Scientist: We have a nanobody against an iron chaperone from Enterococcus.
The target sequence is: MDAYLHAQPLARQEILTKVRQLIRQGAPEAIEKISYGMPTFWQGENVVHFANFKHHLGFYPTPEAISHFANQLTDYKTSKGAVQFPYSQAIPYELIGDITRWKVAQMEKK
The starting design is: QVQLQESGGGLVQAGGSLRLSCAASGNTSNIDIMGWYRQAPGKEREFVAAIDYDGNTVYADSVKGRFTISRDNAKNTVYLQMNSLKPEDTAVYYCASDDEKYWGQGTQVTVSS

Modelled complex:
Amino acid sequence: MDAYLHAQPLARQEILTKVRQLIRQGAPEAIEKISYGMPTFWQGENVVHFANFKHHLGFYPTPEAISHFANQLTDYKTSKGAVQFPYSQAIPYELIGDITRWKVAQMEKK
Amino acid sequence: QVQLQESGGGLVQAGGSLRLSCAASGNTSNIDIMGWYRQAPGKEREFVAAIDYDGNTVYADSVKGRFTISRDNAKNTVYLQMNSLKPEDTAVYYCASDDEKYWGQGTQVTVSS
Repeated sequence: MDAYLHAQPLARQEILTKVRQLIRQGAPEAIEKISYGMPTFWQGENVVHFANFKHHLGFYPTPEAISHFANQLTDYKTSKGAVQFPYSQAIPYELIGDITRWKVAQMEKK
Repeated sequence: QVQLQESGGGLVQAGGSLRLSCAASGNTSNIDIMGWYRQAPGKEREFVAAIDYDGNTVYADSVKGRFTISRDNAKNTVYLQMNSLKPEDTAVYYCASDDEKYWGQGTQVTVSS
């Protein structure tokens, strides 16, 4: 996780560090690892991934979370298990945290 | 249940090219990220490239500029175009999906000098 963040452009490191912190707060028992070359939070299975892309932050909270939060994601490009948060807009840190907490709660119900 | 089938491996001389395919079947409705890993004899499996449903890509530093990952969502198939191959690229190449939950059987790529 640290090596990935430090390899990113300096202008992106502040955003990515804050995203990491908010996900860690929402998944306090998850461990950090790299999967698919991307920062990953894992708690028995993958909770979320995120990655820096040239023009957007990629966030991968799984299809269940995308469906559940669909009404709060209408301003963003979404796919089956992913949402794109463009850097041309403010990054929705609180929403990222909410999605993470919801995802952990669903995993713990299993 | 998802099944992954790799194809396209073989023997090639250094500097040559190969194109690998990975076709997904079964319950593919929730597949998003697909990726390639490889394992050389006596080494740990290592990441090569990944692509999400929208076409966003991630590459290992060792293959950037030489390998291109792509996908055909209608066919649930991911491709790895490998150019400028080196003997160091010799490995069994594995396809993975669903957060590395499902893996193919692998396809051998051998690059001779």
How does it sit?

Colleague: Numbering runs sequentially along each chain. Every structure and outcome here is computed, with no binding measurements behind it. The binder's Ile33, Tyr37, Phe47, Ala50 and CDR3 surround the target's loop residue Tyr36. CDR1 hydrogen-bonds to the target loop from Lys80 to Ala82, while CDR2 meets the target's Phe53, Tyr60 and Gln84.

Scientist: What happens with Asp32→Ser in CDR1 and Asp99→Val in CDR3?

Colleague: Predicted binding is improved, and this mutant becomes the working design. Ser32 hydrogen-bonds to the backbone of the target's Lys80 instead of Gly81 and Ala82. Val99 gives up aspartate's contacts with the target's Tyr36, Asn46 and His49, and the binder's Ser97 and Asp98 replace Glu100 against Tyr36. Burying less charge may help, but neither substitution is isolated.

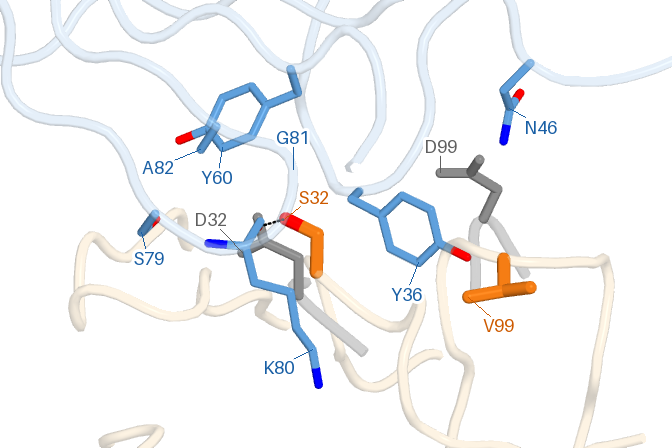
Asp32→Ser and Asp99→Val near the target's Tyr36, Asn46 and Lys80, with old side chains gray, new ones orange and target residues blue. The close-ups each come from a single predicted structure, whose polar contacts are dashed; the text counts only contacts that most of the models share.

Scientist: And Ser29→Ala in CDR1 with Asp98→Pro in CDR3?

Colleague: The modelled interaction gets much weaker. Ala29 loses the backbone hydrogen bond to the target's Lys80. Pro98 still touches the target's Tyr36, but its backbone bond moves to Asn46. Proline is rigid and lacks an amide hydrogen, so it may distort CDR3.

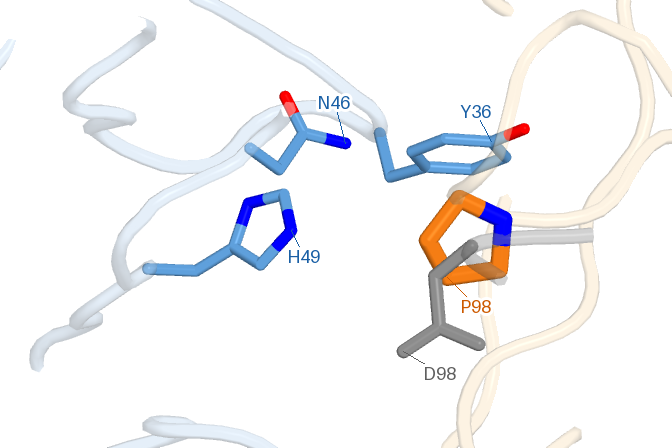
Asp98→Pro beside the target's Tyr36, Asn46 and His49.

Scientist: What about Thr28→Ile and Ser32→Tyr, both in CDR1?

Colleague: Predicted binding is essentially unchanged, so the working design stays. Residue 28 only grazes the target's Lys80 either way. Tyr32 trades serine's hydrogen bond for contact with the target's Tyr60, Thr62, Pro63, Lys80 and Gly81, perhaps an even exchange.

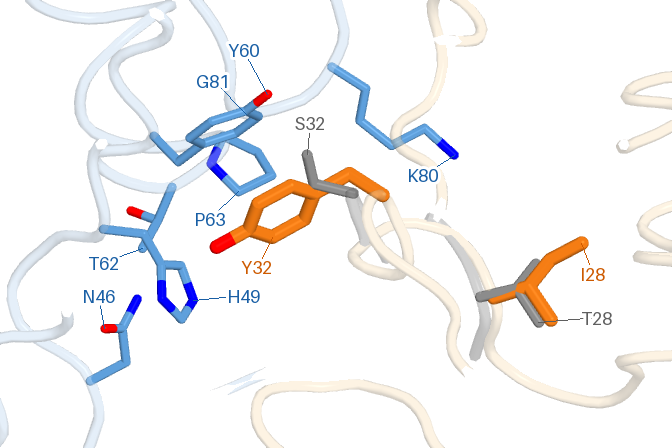
Ser32→Tyr and Thr28→Ile with the target's Tyr60, Pro63 and Lys80.

Scientist: Suppose we take Asp54→Tyr in CDR2 and Asp98→Tyr in CDR3.

Colleague: That mutant is predicted to bind far more weakly. Tyr54 lies along the target's Lys77 to Ser79 and bonds to the Thr78 backbone, but loses aspartate's hydrogen bonds to Ser79 and Gln84. Tyr98 hardly reaches the target's Tyr36, which Asp98 holds through its backbone. Either ring could be too bulky.

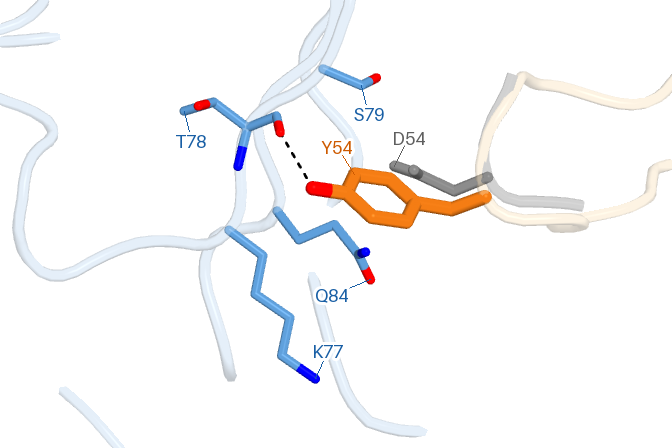
Asp54→Tyr beside the target's Lys77, Thr78, Ser79 and Gln84.

Scientist: How do Ala50→Trp and Asn56→Tyr fare in CDR2?

Colleague: Predicted binding is sharply reduced. Trp50 extends from the target's Tyr36 to Met38 and Tyr60, and Tyr56 from Phe53 to His56 and Gln84. However, the binder's Ile33 loses the target's Tyr36 and His49, suggesting that the added bulk displaces existing packing.

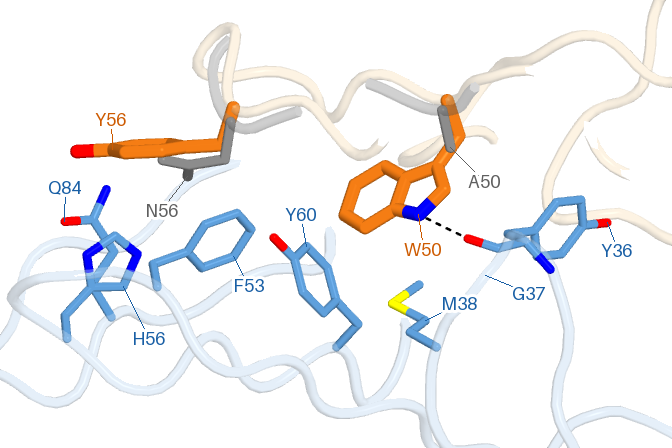
Ala50→Trp and Asn56→Tyr among the target's Tyr36, Met38, Phe53 and His56.

Scientist: And Ile31→Leu in CDR1 with Lys101→Arg in CDR3?

Colleague: The modelled interaction stays about the same, and neither is kept. Leu31, like isoleucine, only brushes the target's Lys80. Lys101 sits near the like-charged Lys33 of the target, whereas Arg101 skims Trp42. Both are conservative changes with little contact at stake.

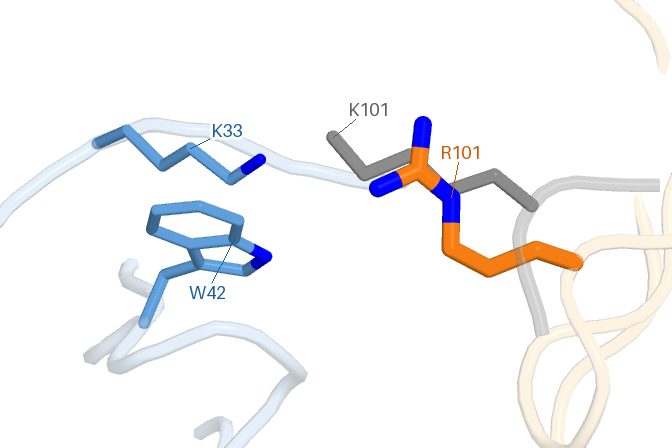
Lys101→Arg near the target's Lys33 and Trp42.

Scientist: What comes of Ile33→Phe in CDR1 and Ser97→Gly in CDR3?

Colleague: By the model, it is much less likely to bind. Ile33 nestles among the target's Tyr36, Met38, His49 and Tyr60, and Phe33 keeps all but His49. Gly97 retains its backbone bond to Tyr36, but the binder's Asp98 lets go. A flat ring may fit poorly, or glycine may loosen CDR3.

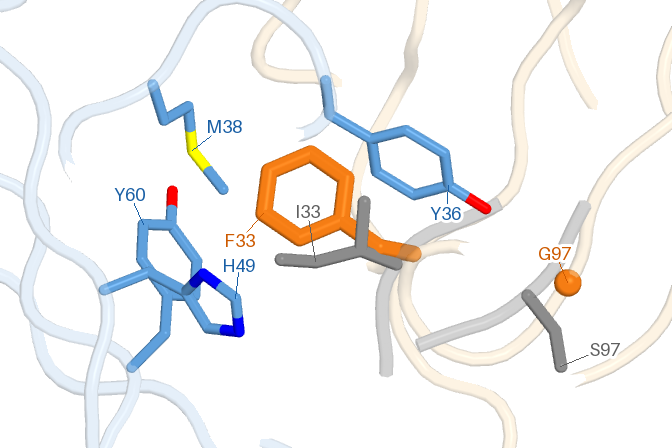
Ile33→Phe and Ser97→Gly with the target's Tyr36, Met38, His49 and Tyr60.

Scientist: How about Ala50→Met in CDR2 with Asp98→Tyr in CDR3?

Colleague: Predicted binding is reduced. Met50 adds contact with the target's Met38, while the binder's Ile33 loses Met38 and His49. Tyr98 leaves the target's Tyr36 for Thr62. As with tryptophan, a larger residue 50 seems to compete with Ile33, though Tyr98 may share the blame.

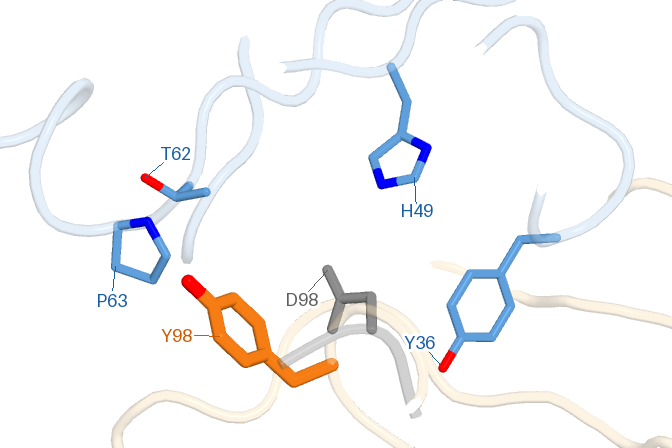
Asp98→Tyr near the target's Tyr36, His49, Thr62 and Pro63.

Scientist: What do Asp52→Glu and Tyr53→Phe do in CDR2?

Colleague: The modelled interaction weakens greatly. Glu52 keeps the hydrogen bond to the target's Tyr60. The binder's new Phe53 slips to the fringe of the target's Lys80, and Ser32 loses its bond there. The longer acid or the missing hydroxyl may upset the fit, but these modest contact changes hardly explain so large a drop.

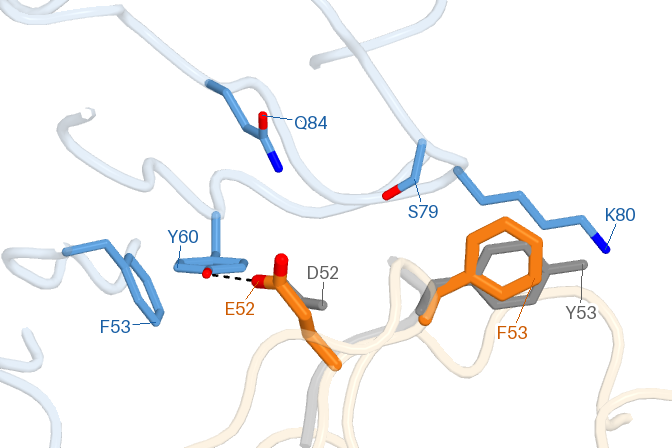
Asp52→Glu and Tyr53→Phe near the target's Tyr60, Ser79 and Lys80.

Scientist: And Asn30→Ile in CDR1 with Ser97→Tyr in CDR3?

Colleague: It is predicted to bind more weakly. Ile30 loses asparagine's faint contact with the target's Pro63. Tyr97 keeps the backbone bond to the target's Tyr36, while the binder's Asp98 stops resting against that ring. Neither larger side chain finds a partner, which may be the cost.

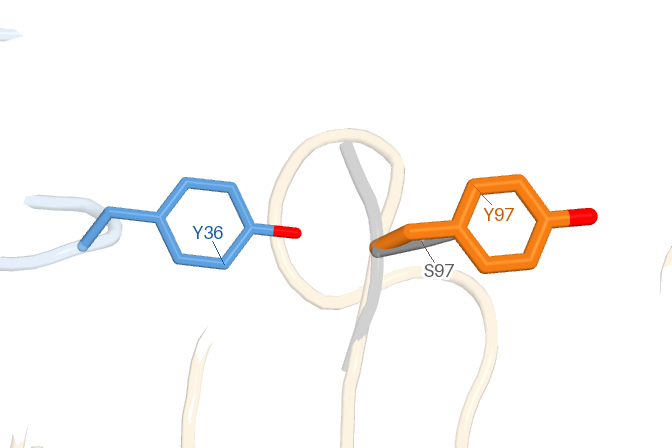
Ser97→Tyr beside the target's Tyr36.

Scientist: What about Thr28→Pro and Ile31→Val in CDR1?

Colleague: Predicted binding is reduced. Both positions lose their glancing contact with the target's Lys80, and the binder's Asp54 loses its bond to the target's Gln84. So little direct contact is involved that a change in loop shape is plausible.

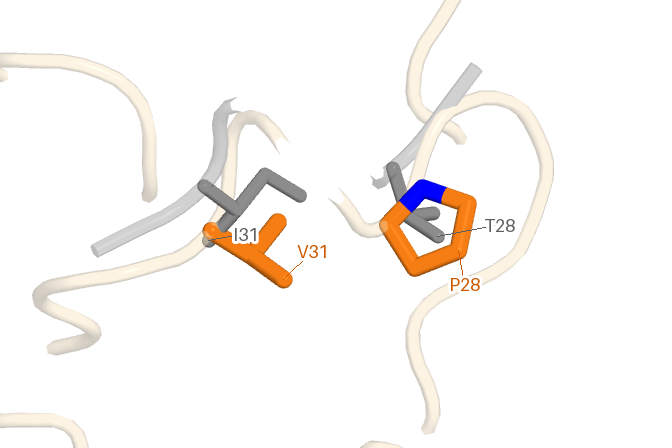
Thr28→Pro and Ile31→Val, with no target residue close enough to be drawn.

Scientist: Then Ile33→Thr in CDR1 with Asn56→Tyr in CDR2?

Colleague: The modelled interaction becomes far weaker. Thr33 holds the target's Tyr36 but loses Met38, His49 and Tyr60, while Tyr56 touches the target's Phe53 and His56. Smaller and more polar, threonine probably underfills a hydrophobic spot, although Tyr56 may also contribute.

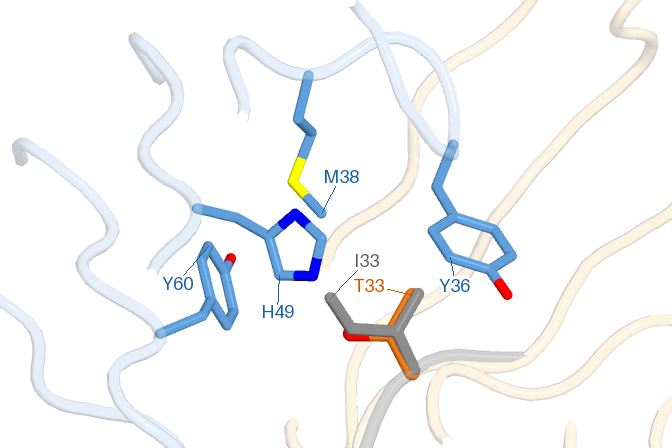
Ile33→Thr among the target's Tyr36, Met38, His49 and Tyr60.

Scientist: And Ile33→Ser in CDR1 with Lys101→Met in CDR3?

Colleague: This mutant is far less likely to bind, by the model. Ser33 retains only a trace of contact with the target's Tyr60. Met101 removes the positive charge near the target's Lys33 but finds no lasting partner. Losing isoleucine's hydrophobic packing is the likelier cause.

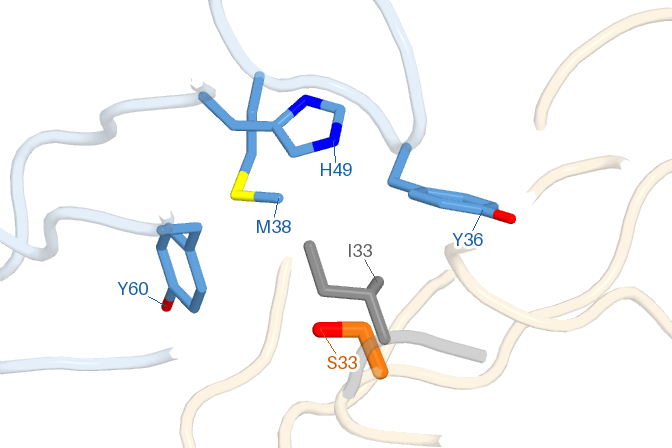
Ile33→Ser with the target's Tyr36, Met38, His49 and Tyr60.

Scientist: What follows from Ser32→Leu in CDR1 and Asn56→Gly in CDR2?

Colleague: Predicted binding is greatly reduced. Leu32 swaps serine's hydrogen bond for packing against the target's Pro63, Lys80 and Gly81. Gly56 nearly loses the target's Phe53, and the binder's Asp54 releases Gln84. Since tyrosine is tolerated at 32 without that bond, glycine's flexibility and missing side chain are the more suspect.

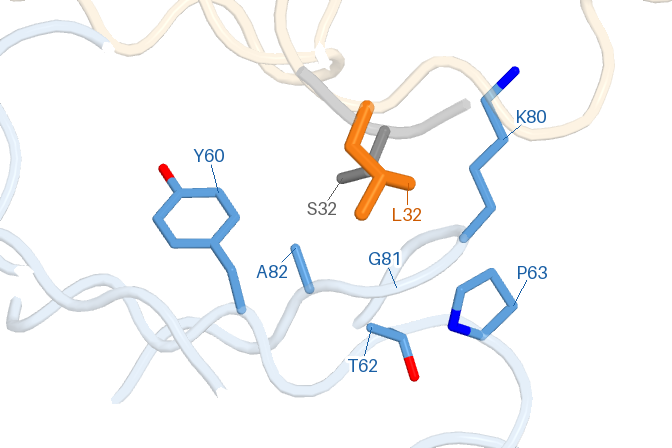
Ser32→Leu near the target's Pro63, Lys80 and Gly81.

Scientist: How do Ile31→Asp in CDR1 and Val99→Glu in CDR3 fare?

Colleague: The modelled interaction gets stronger, and both enter the working design. Where valine has no steady partner, Glu99 hydrogen-bonds to the target's Asn46 and His49, touches Thr62, and bonds through its backbone to Tyr36 and Asn46. The binder's Glu100 regains the target's Ser35 and Tyr36 as Ser97 and Asp98 withdraw. This polar network probably matters most, though Asp31, only skirting the target's Lys80, may add charge attraction.

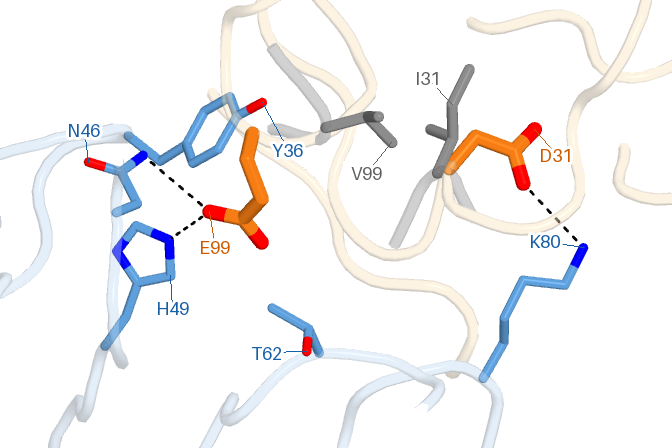
Val99→Glu and Ile31→Asp with the target's Asn46, His49, Thr62 and Lys80.

Scientist: What about Asp54→Ser and Asn56→Thr in CDR2?

Colleague: It is predicted to bind more tightly and becomes the working design. Ser54 gives up the hydrogen bonds to the target's Ser79 and Gln84, Thr56 maintains contact with the target's Phe53, and the binder's Ser32 gains the target's Pro63. The contacts do not clearly explain the gain; threonine's methyl may suit the ring, or serine may be easier to desolvate.

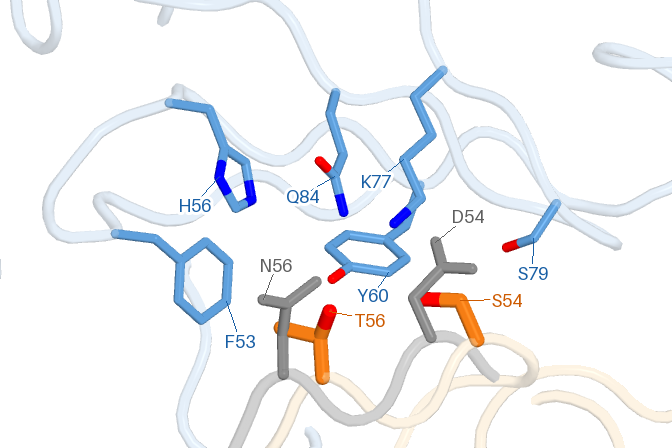
Asp54→Ser and Asn56→Thr near the target's Phe53, Ser79 and Gln84.

Scientist: And Thr57→Lys in CDR2 with Glu99→Asp in CDR3?

Colleague: Predicted binding is reduced. Residue 57 remains marginal to the target's Phe53. Asp99 keeps the target's Asn46 and His49 but loses Tyr36, Thr62 and the side-chain bond to Asn46. The binder's Asp31 gains a salt bridge to the target's Lys80, while Lys101 loses one to Glu45. Aspartate seems too short to sustain the network.

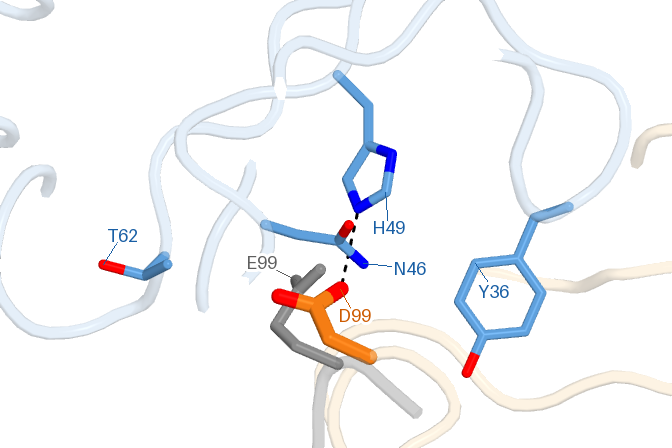
Glu99→Asp beside the target's Tyr36, Asn46, His49 and Thr62.

Scientist: What happens with Ala96→Ile and Glu99→Tyr in CDR3?

Colleague: The modelled interaction is much weaker. Ile96 makes fuller contact with the target's Tyr36 than alanine does. Tyr99 preserves the backbone bonds and packing, but not glutamate's side-chain bonds to the target's Asn46 and His49, and the binder's Lys101 loses the target's Glu45. Lost polar pairing or crowding could be responsible.

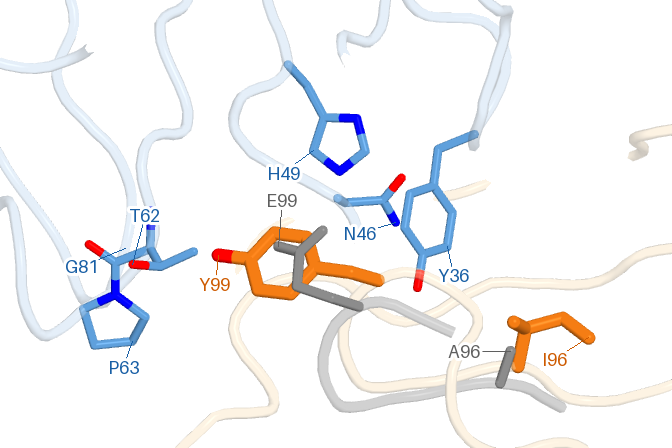
Glu99→Tyr and Ala96→Ile with the target's Tyr36, Asn46 and His49.

Scientist: Which design comes out best overall?

Colleague: The one carrying Ile31→Asp, Asp32→Ser, Asp54→Ser, Asn56→Thr and Asp99→Glu. Its predicted binding is far better than the starting design's, with a confidently modelled interface.
Its sequence is: QVQLQESGGGLVQAGGSLRLSCAASGNTSNDSIMGWYRQAPGKEREFVAAIDYSGTTVYADSVKGRFTISRDNAKNTVYLQMNSLKPEDTAVYYCASDEEKYWGQGTQVTVSS

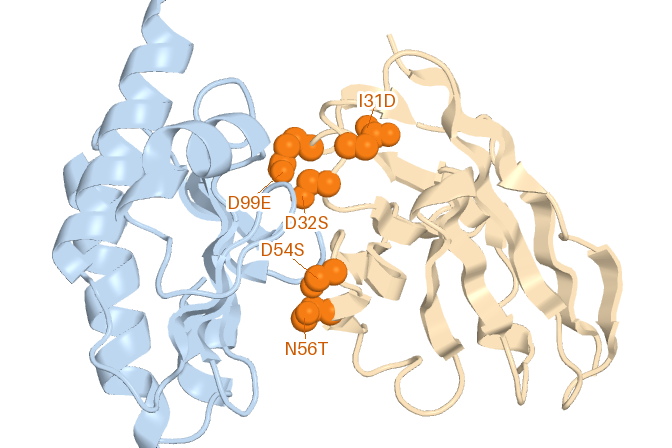
The whole final complex, with the target pale blue, the binder pale orange and side chains that differ from the start as orange spheres.

Scientist: So what does this target want from a binder?

Colleague: The predictions favor enclosing the target's Tyr36 with the binder's aromatic Tyr37 and Phe47, a small Ala50 and a branched, hydrophobic Ile33. In CDR3, they favor a long acid, Glu99, against the target's Asn46 and His49, with Glu100 reaching Ser35 and Lys101 pairing with Glu45.

The binder's Ser29, Ser32 and Tyr53 hold the target's Lys80, Asp52 bonds to its Tyr60, and compact Thr56 and Val58 cover its Phe53. A small, neutral residue suits binder position 54.

Because the substitutions come in pairs, individual blame is uncertain. Still, the predictions argue against replacing Ile33, enlarging Ala50, putting tyrosine or glycine at 56, or adding rings at 54 and 97 to 99. Extra contact from bulk does not by itself improve predicted binding.